# Side-chain swaps in a minibinder against a Hymenobacter STAS/SEC14 domain protein

The target was a STAS/SEC14 domain-containing protein from an unclassified Hymenobacter.

Target sequence: MIIQELSSPAQPRFCTISYEPAADCVVVTWEGSLGADEAKQGAQKTLEVLRELRPSCVLNDNSRVMVMWFETLHWIEQHWAPIATTYGLRHMAHVTHPDTYHIIMEIAMQHNFSPYFDLQLFDDVAQAQDWLQHCRELDATTLPRR

Starting binder sequence: MKKRKRRSEILAESFSVEYLESFIKDLSKYLKKYFETMSPSQRAFYVELFFELVEVFKALGLDPPDFFEDEDFIKYLKKFLKEEIQ

This is the structural model for those sequences.
Amino acid sequence: MIIQELSSPAQPRFCTISYEPAADCVVVTWEGSLGADEAKQGAQKTLEVLRELRPSCVLNDNSRVMVMWFETLHWIEQHWAPIATTYGLRHMAHVTHPDTYHIIMEIAMQHNFSPYFDLQLFDDVAQAQDWLQHCRELDATTLPRR
Amino acid sequence: MKKRKRRSEILAESFSVEYLESFIKDLSKYLKKYFETMSPSQRAFYVELFFELVEVFKALGLDPPDFFEDEDFIKYLKKFLKEEIQ
């Protein structure tokens, strides 16, 4: 179910935020040649959605975009991630465009999100969905009921 | 004689010049702003990546964009690359 769509004058629907109740997963899908400001706007709106829905999982689907912003990465690490974990986020799958997977993986290895949540990178949405399903199955056997 | 593709060769083959320009500009801002708070491994990685991207522009026959108005910072990064990474 679509919750929010973000547009700018240059980039229609650059960020779509959906919720999958059965999976307890917020899905964030990005499109276009978005700038750093648009990336931050989408990430901030996603935090508002996480506050309201408190999902255990996020699927961040960047498979259609070829850009990464280092200042946005820094802000996500210093501000977004600590706040997201206070809303109950446990697992995040980040899906890259296949052509950027290796460089994004090397960059991700320089950063540590494990104090906040379990982050994994993929170059395929189906693999990310399978991994999140595995995480949910483990949580159901090891965590108290919510 | 090619053993493995270097990161710079992969970047040059995979990305448009427009994206590479945005990527290296953003990286240069990130380095200038946060170098002092980076871990030693982050410094080594990001300084290496920055100069590898400069080499990508040269390999494409392009001038790298002017990323720094601060020639002293560029000189410092070159010294860091030689002394801390090699």

All structures and binding effects described here were predicted by computation, and none was measured.

## 1. Y19F and Y30H

With Y19F and Y30H, predicted binding was weaker than for the starting binder, which remained the baseline. In the binder's second helix, Y19 had rested against target V67, whereas F19, lacking the hydroxyl, met M66. H30 kept the tyrosine's contacts with target F70 and H74, although its smaller, more polar ring may have suited them less well. Neither swap could be blamed individually.

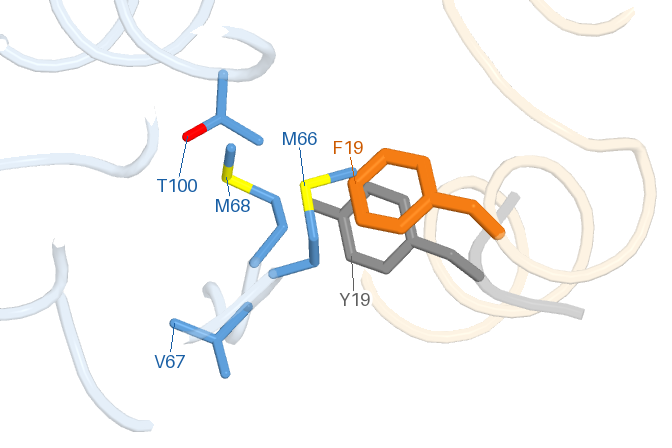
Y19F beside target M66, V67, M68 and T100, with the old side chain in gray, the new one in orange and target residues in blue. Each close-up shows one of several predicted models, with close polar atoms joined by dashes; a bond that most other predictions lack is treated as absent in the text.

## 2. F23W and D26S

Together, F23W and D26S were predicted to stabilize the complex, and this design became the baseline. Both lay in the second helix. F23 had touched only target F70, but the larger W23 also reached M68, I103, I104 and I107 and hydrogen-bonded to the M66 backbone. An indole offers a broad nonpolar face and an NH donor, which plausibly suited this hydrophobic patch. S26 kept the aspartate's hydrogen bond to the backbone of target F70 and added another to that of M68.

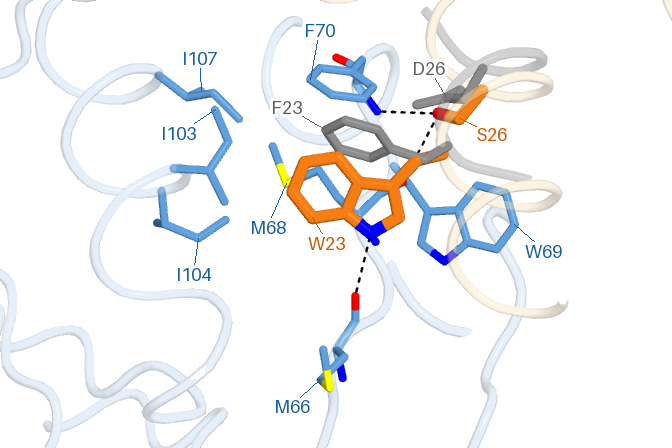
F23W and D26S among target M66, M68, W69, F70, I103, I104 and I107.

## 3. L27Y and F45P

The swaps L27Y and F45P made predicted binding far weaker. In the baseline, L27 lay against target F70, while F45, in the third helix, covered target E106, I107 and Q110. The new design could not be placed reliably, leaving its contacts unknown. Proline may have disturbed the helix as well as removing the ring, and tyrosine may have fitted poorly beside F70.

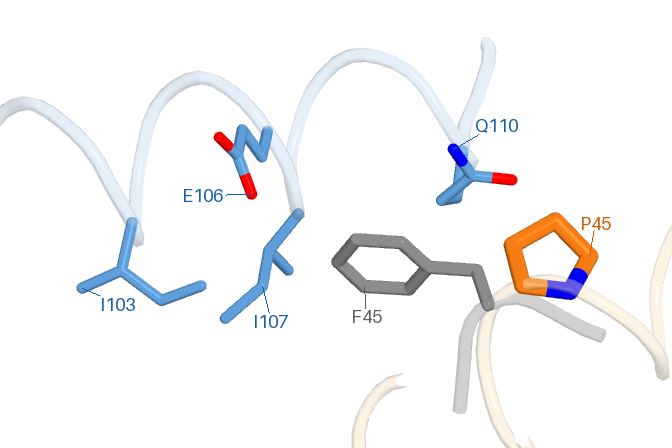
F45P laid onto the baseline pose, near target I103, E106, I107 and Q110.

## 4. L27F and F45M

At the same positions, L27F and F45M were predicted to diminish binding greatly. Again no dependable arrangement of the complex emerged. Both new residues are hydrophobic and compatible with a helix, which suggested that shape mattered at one or both sites, beside target F70 or over target I107.

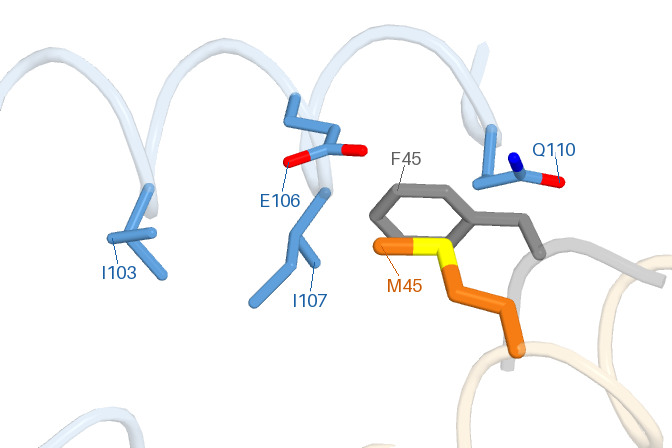
F45M with target I103, E106, I107 and Q110.

## 5. S22Y, S26D and K29R

A design combining S22Y, S26D and K29R was predicted to destabilize the complex. The restored aspartate gave up the serine's hydrogen bond to the backbone of target M68 and put a negative charge near target E71, a likely source of repulsion. Binder W23 also lost its bond to target M66 and its contact with I104. Y22 leaned on target W69, evidently without compensating, and R29 found no lasting partner.

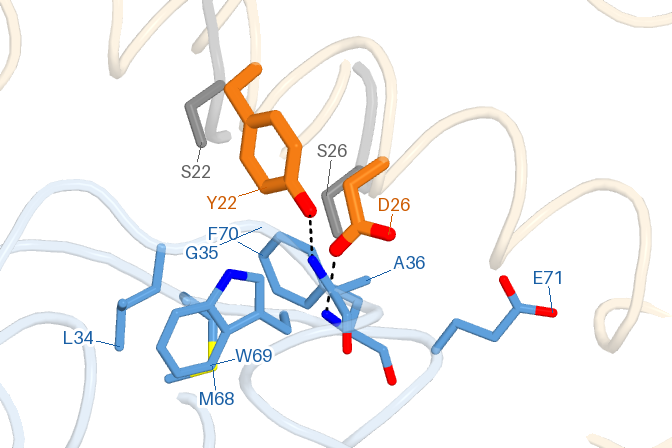
S26D and S22Y near target L34, M68, W69, F70 and E71.

## 6. F15Y, K29R and Y30I

After F15Y, K29R and Y30I, predicted binding was much weaker. The binder's loop residue F15 had contacted target M66 and T100, Y30 had lain across F70 and H74, and K29 had only grazed E71. No trustworthy pose showed what replaced these contacts. Exchanging a flat ring for a branched isoleucine at position 30 was one possible cause.

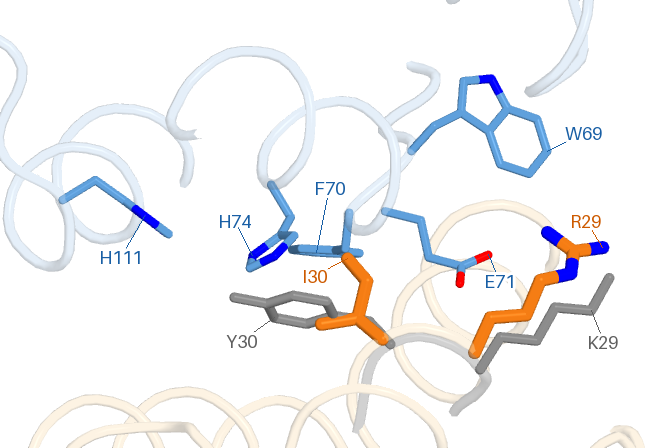
Y30I and K29R laid onto the baseline pose, beside target W69, F70, E71 and H74.

## 7. L27V, Y30L and L49Y

Introducing L27V, Y30L and L49Y was predicted to destabilize the complex severely. The binder adopted a different pose. V27 still met target F70, but L30 left H74 for I103 and I107 while keeping F70. In the third helix, L49 had touched target I103, whereas Y49 lay against W69 and F70 and hydrogen-bonded to E71 and the F70 backbone. These bonds therefore belonged to a rearranged interface and did not simply add to the old one.

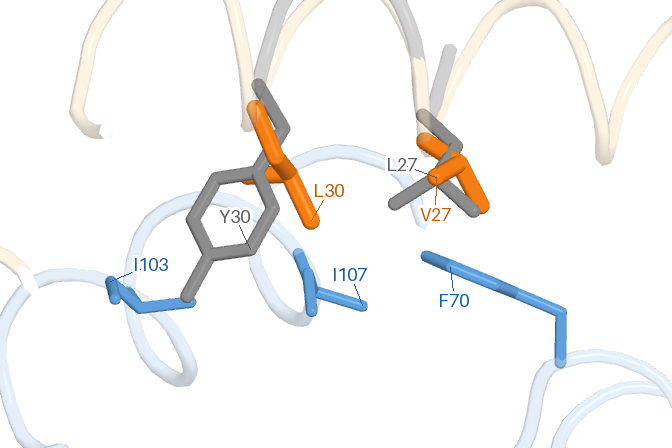
Y30L and L27V with target F70, I103 and I107, the old binder laid onto the new pose.

## 8. Y19H, F45E and L49I

For Y19H, F45E and L49I, the prediction was far weaker binding. E45 retained target Q110 but lost the ring's contact with I107 and brought a carboxylate close to E106, probably trading nonpolar burial for repulsion. H19 kept target M66 but no longer reached V67. I49 touched target I107 as well as I103, which was apparently not enough to offset these changes.

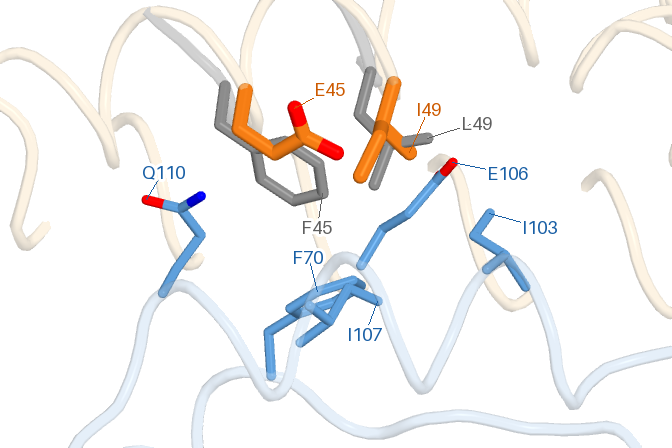
F45E and L49I facing target F70, I103, E106, I107 and Q110.

## 9. L27R and L49V

The pair L27R and L49V was predicted to diminish binding sharply. The two leucines had contacted target F70 and I103, respectively, and the new design had no reliable placement. Arginine would be costly to bury in nonpolar surroundings and valine has less reach than leucine, but both explanations remained conjecture.

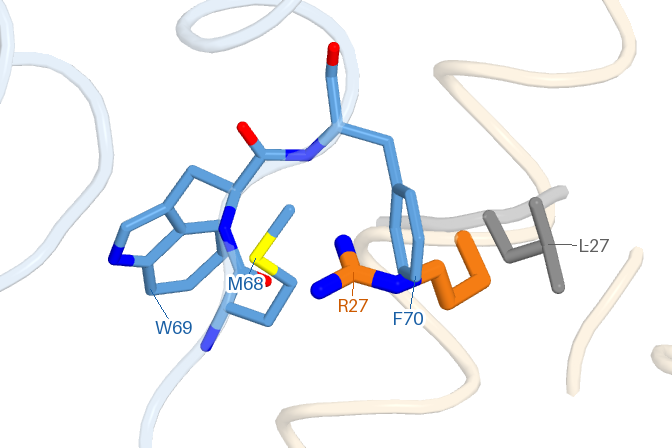
L27R laid onto the baseline pose, next to target M68, W69 and F70.

## 10. S26Q and Q42D

With S26Q and Q42D in place, predicted binding was weaker. Q26 still touched target W69 but lost the serine's hydrogen bonds to the M68 and F70 backbone, perhaps because its polar group extended too far. In the third helix, Q42 had bonded to the backbone of target Q110, and D42 still bonded to that residue. Binder Y46 lost contact with target I107.

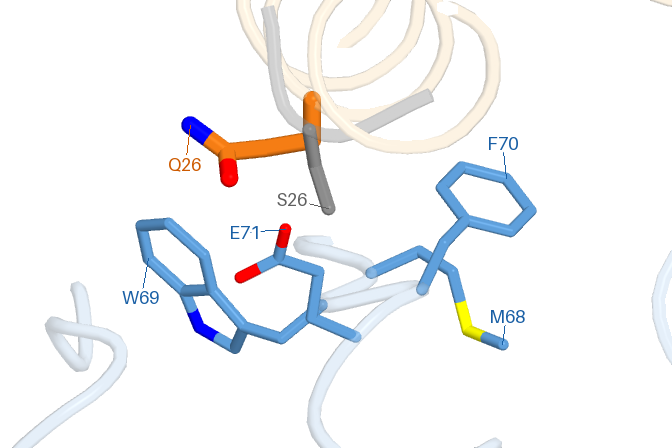
S26Q alongside target M68, W69, F70 and E71.

## 11. F45M and L49K

Combining F45M with L49K was predicted to destabilize the complex markedly. M45 kept target I107 and Q110 but not E106, which now formed a salt bridge with binder K49. The lysine also stayed against target I103, while binder W23 lost target I107 and gained T100. The ion pair apparently could not repay the loss of the ring or the cost of a charge beside the hydrophobic patch.

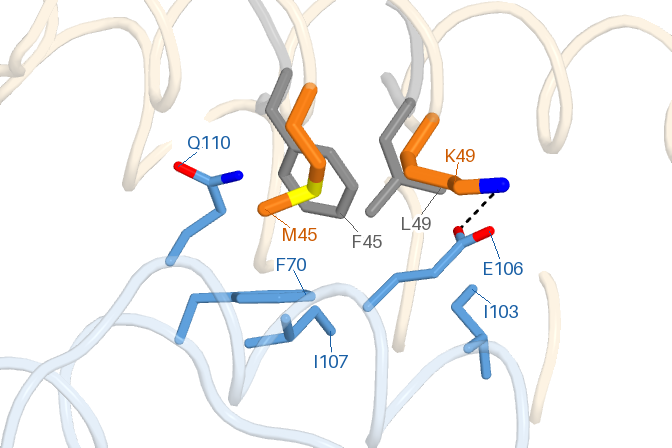
F45M and L49K with target F70, I103, E106, I107 and Q110.

## 12. S26Y and Q42L

The swaps S26Y and Q42L were predicted to diminish binding. Each exchanged hydrogen bonding to the target backbone for surface contact: Y26 lay against target V67 and W69, and L42 against Q110 and H111. Binder W23 also lost target I104. The result suggested that the new packing was worth less than the interactions it displaced.

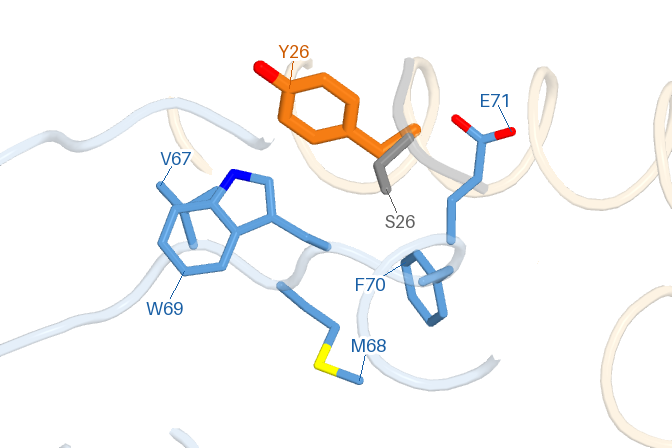
S26Y beside target V67, M68, W69, F70 and E71.

## 13. S22R and F45L

When S22R accompanied F45L, predicted binding was far weaker. S22 had only skimmed the target, whereas R22 hydrogen-bonded to target S33 and the L34 backbone and rested on W69. L45 kept the same partners as phenylalanine. Binder W23 lost its bond to target M66, and binder Y19 and S14 lost contact with M66 and D99, respectively, but other contacts appeared. These mixed changes did not readily explain so large an effect.

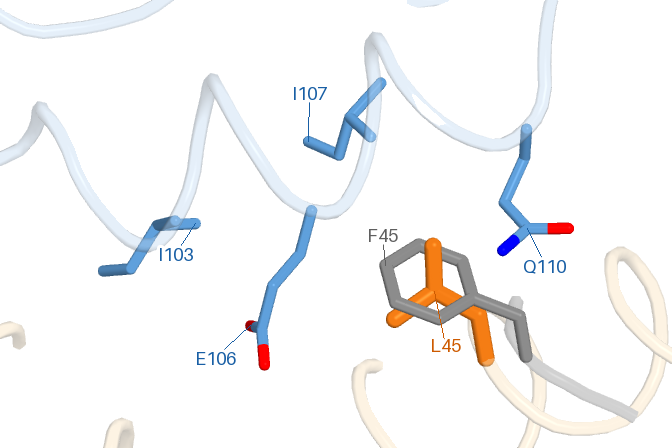
F45L near target I103, E106, I107 and Q110.

## 14. F15L, S28A and T37E

A design carrying F15L, S28A and T37E was predicted to boost binding, and it became the baseline, retaining W23 and S26. L15 only brushed target M66 and T100, where F15 had sat more firmly. A28, like the serine, made no stable contact, and E37 just reached target H74.

The benefit may have been indirect. Binder L11 now met target I103, S14 bonded to the backbone of target D99, and Y19 bonded to target S33. A smaller loop residue might have let these neighbors settle, and alanine and glutamate generally favor helices more than serine and threonine do. No single swap could be credited.

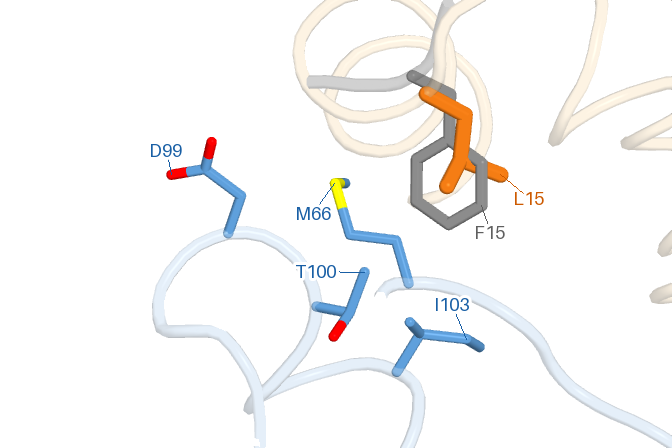
F15L with target M66, D99, T100 and I103.

## 15. Y30E, E37S and Y46L

Relative to the new baseline, Y30E, E37S and Y46L gave much weaker predicted binding. E30 kept target F70 but lost H74 and lay against the similarly charged E71. Y46, in the third helix, had contacted target F70 and Q110 and hydrogen-bonded to H111, whereas L46 scarcely reached F70. S37 had no steady partner. Removing both aromatic rings around F70 seemed the likeliest cause.

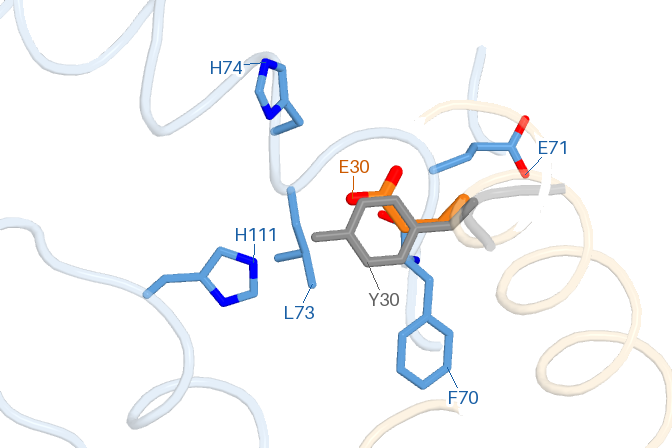
Y30E among target F70, E71, L73, H74 and H111.

## 16. Y30F and S41R

Y30F and S41R left predicted binding essentially unchanged, and the baseline was kept. F30 preserved the contacts with target F70 and H74 and added E71, suggesting that the ring mattered more than its hydroxyl. R41 remained peripheral, as the serine had been, making only glancing contact with target M109 and Q110.

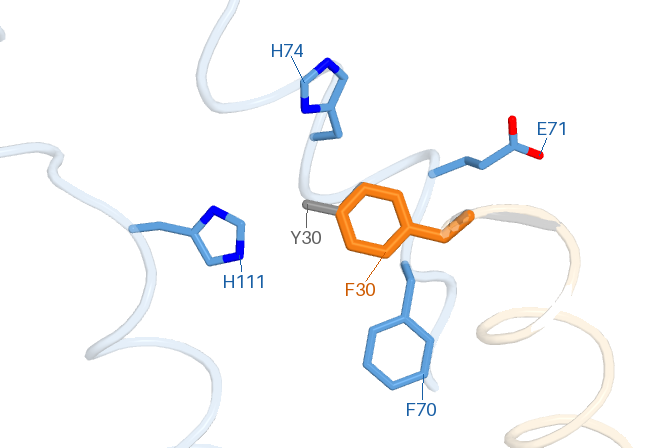
Y30F beside target F70, E71, H74 and H111.

## What the predictions favored

The best design overall was design 14, which differed from the start by F15L, F23W, D26S, S28A and T37E and had stronger predicted binding.

Final binder sequence: MKKRKRRSEILAESLSVEYLESWIKSLAKYLKKYFEEMSPSQRAFYVELFFELVEVFKALGLDPPDFFEDEDFIKYLKKFLKEEIQ

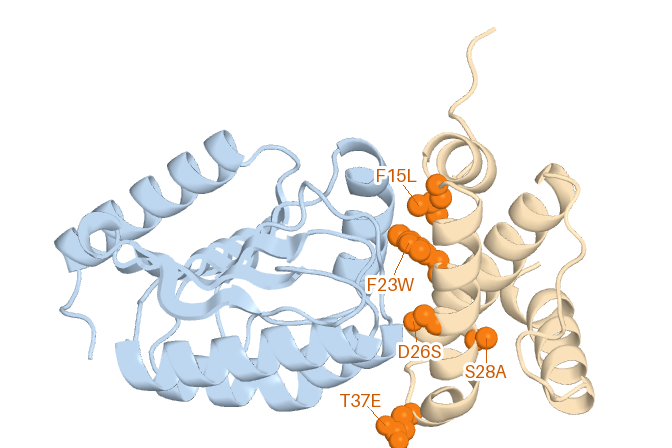
The whole final complex, with the target in pale blue, the binder in pale orange and side chains that differ from the start as orange spheres.

The predictions favored a binder that covered target F70 and the nearby I103, I104 and I107 with well-fitted hydrophobic side chains. Because swaps were always combined, preferences at single positions remained inferences. Tryptophan at binder position 23 spanned this patch and bonded to the target backbone, while a small serine at 26 reached the backbone at F70. Around them, the favored designs kept leucines at 27 and 49, phenylalanine at 45, tyrosine or phenylalanine at 30, and tyrosine at 46 for its ring and its bond to target H111.

Polar contacts completed the modelled interface: binder R7 and K33 formed salt bridges with target E106 and E71, and binder S14, Y19 and Q42 hydrogen-bonded to target D99, S33 and Q110. Binder L15, A28 and E37 were favored as a group despite little direct contact.

The predictions disfavored designs that placed acidic residues beside target E71 or E106, enlarged binder position 26, or removed the rings at 30 and 46. Every design that replaced binder L27, F45 or L49 had far weaker predicted binding, even when the replacement was hydrophobic or a new hydrogen bond or salt bridge appeared.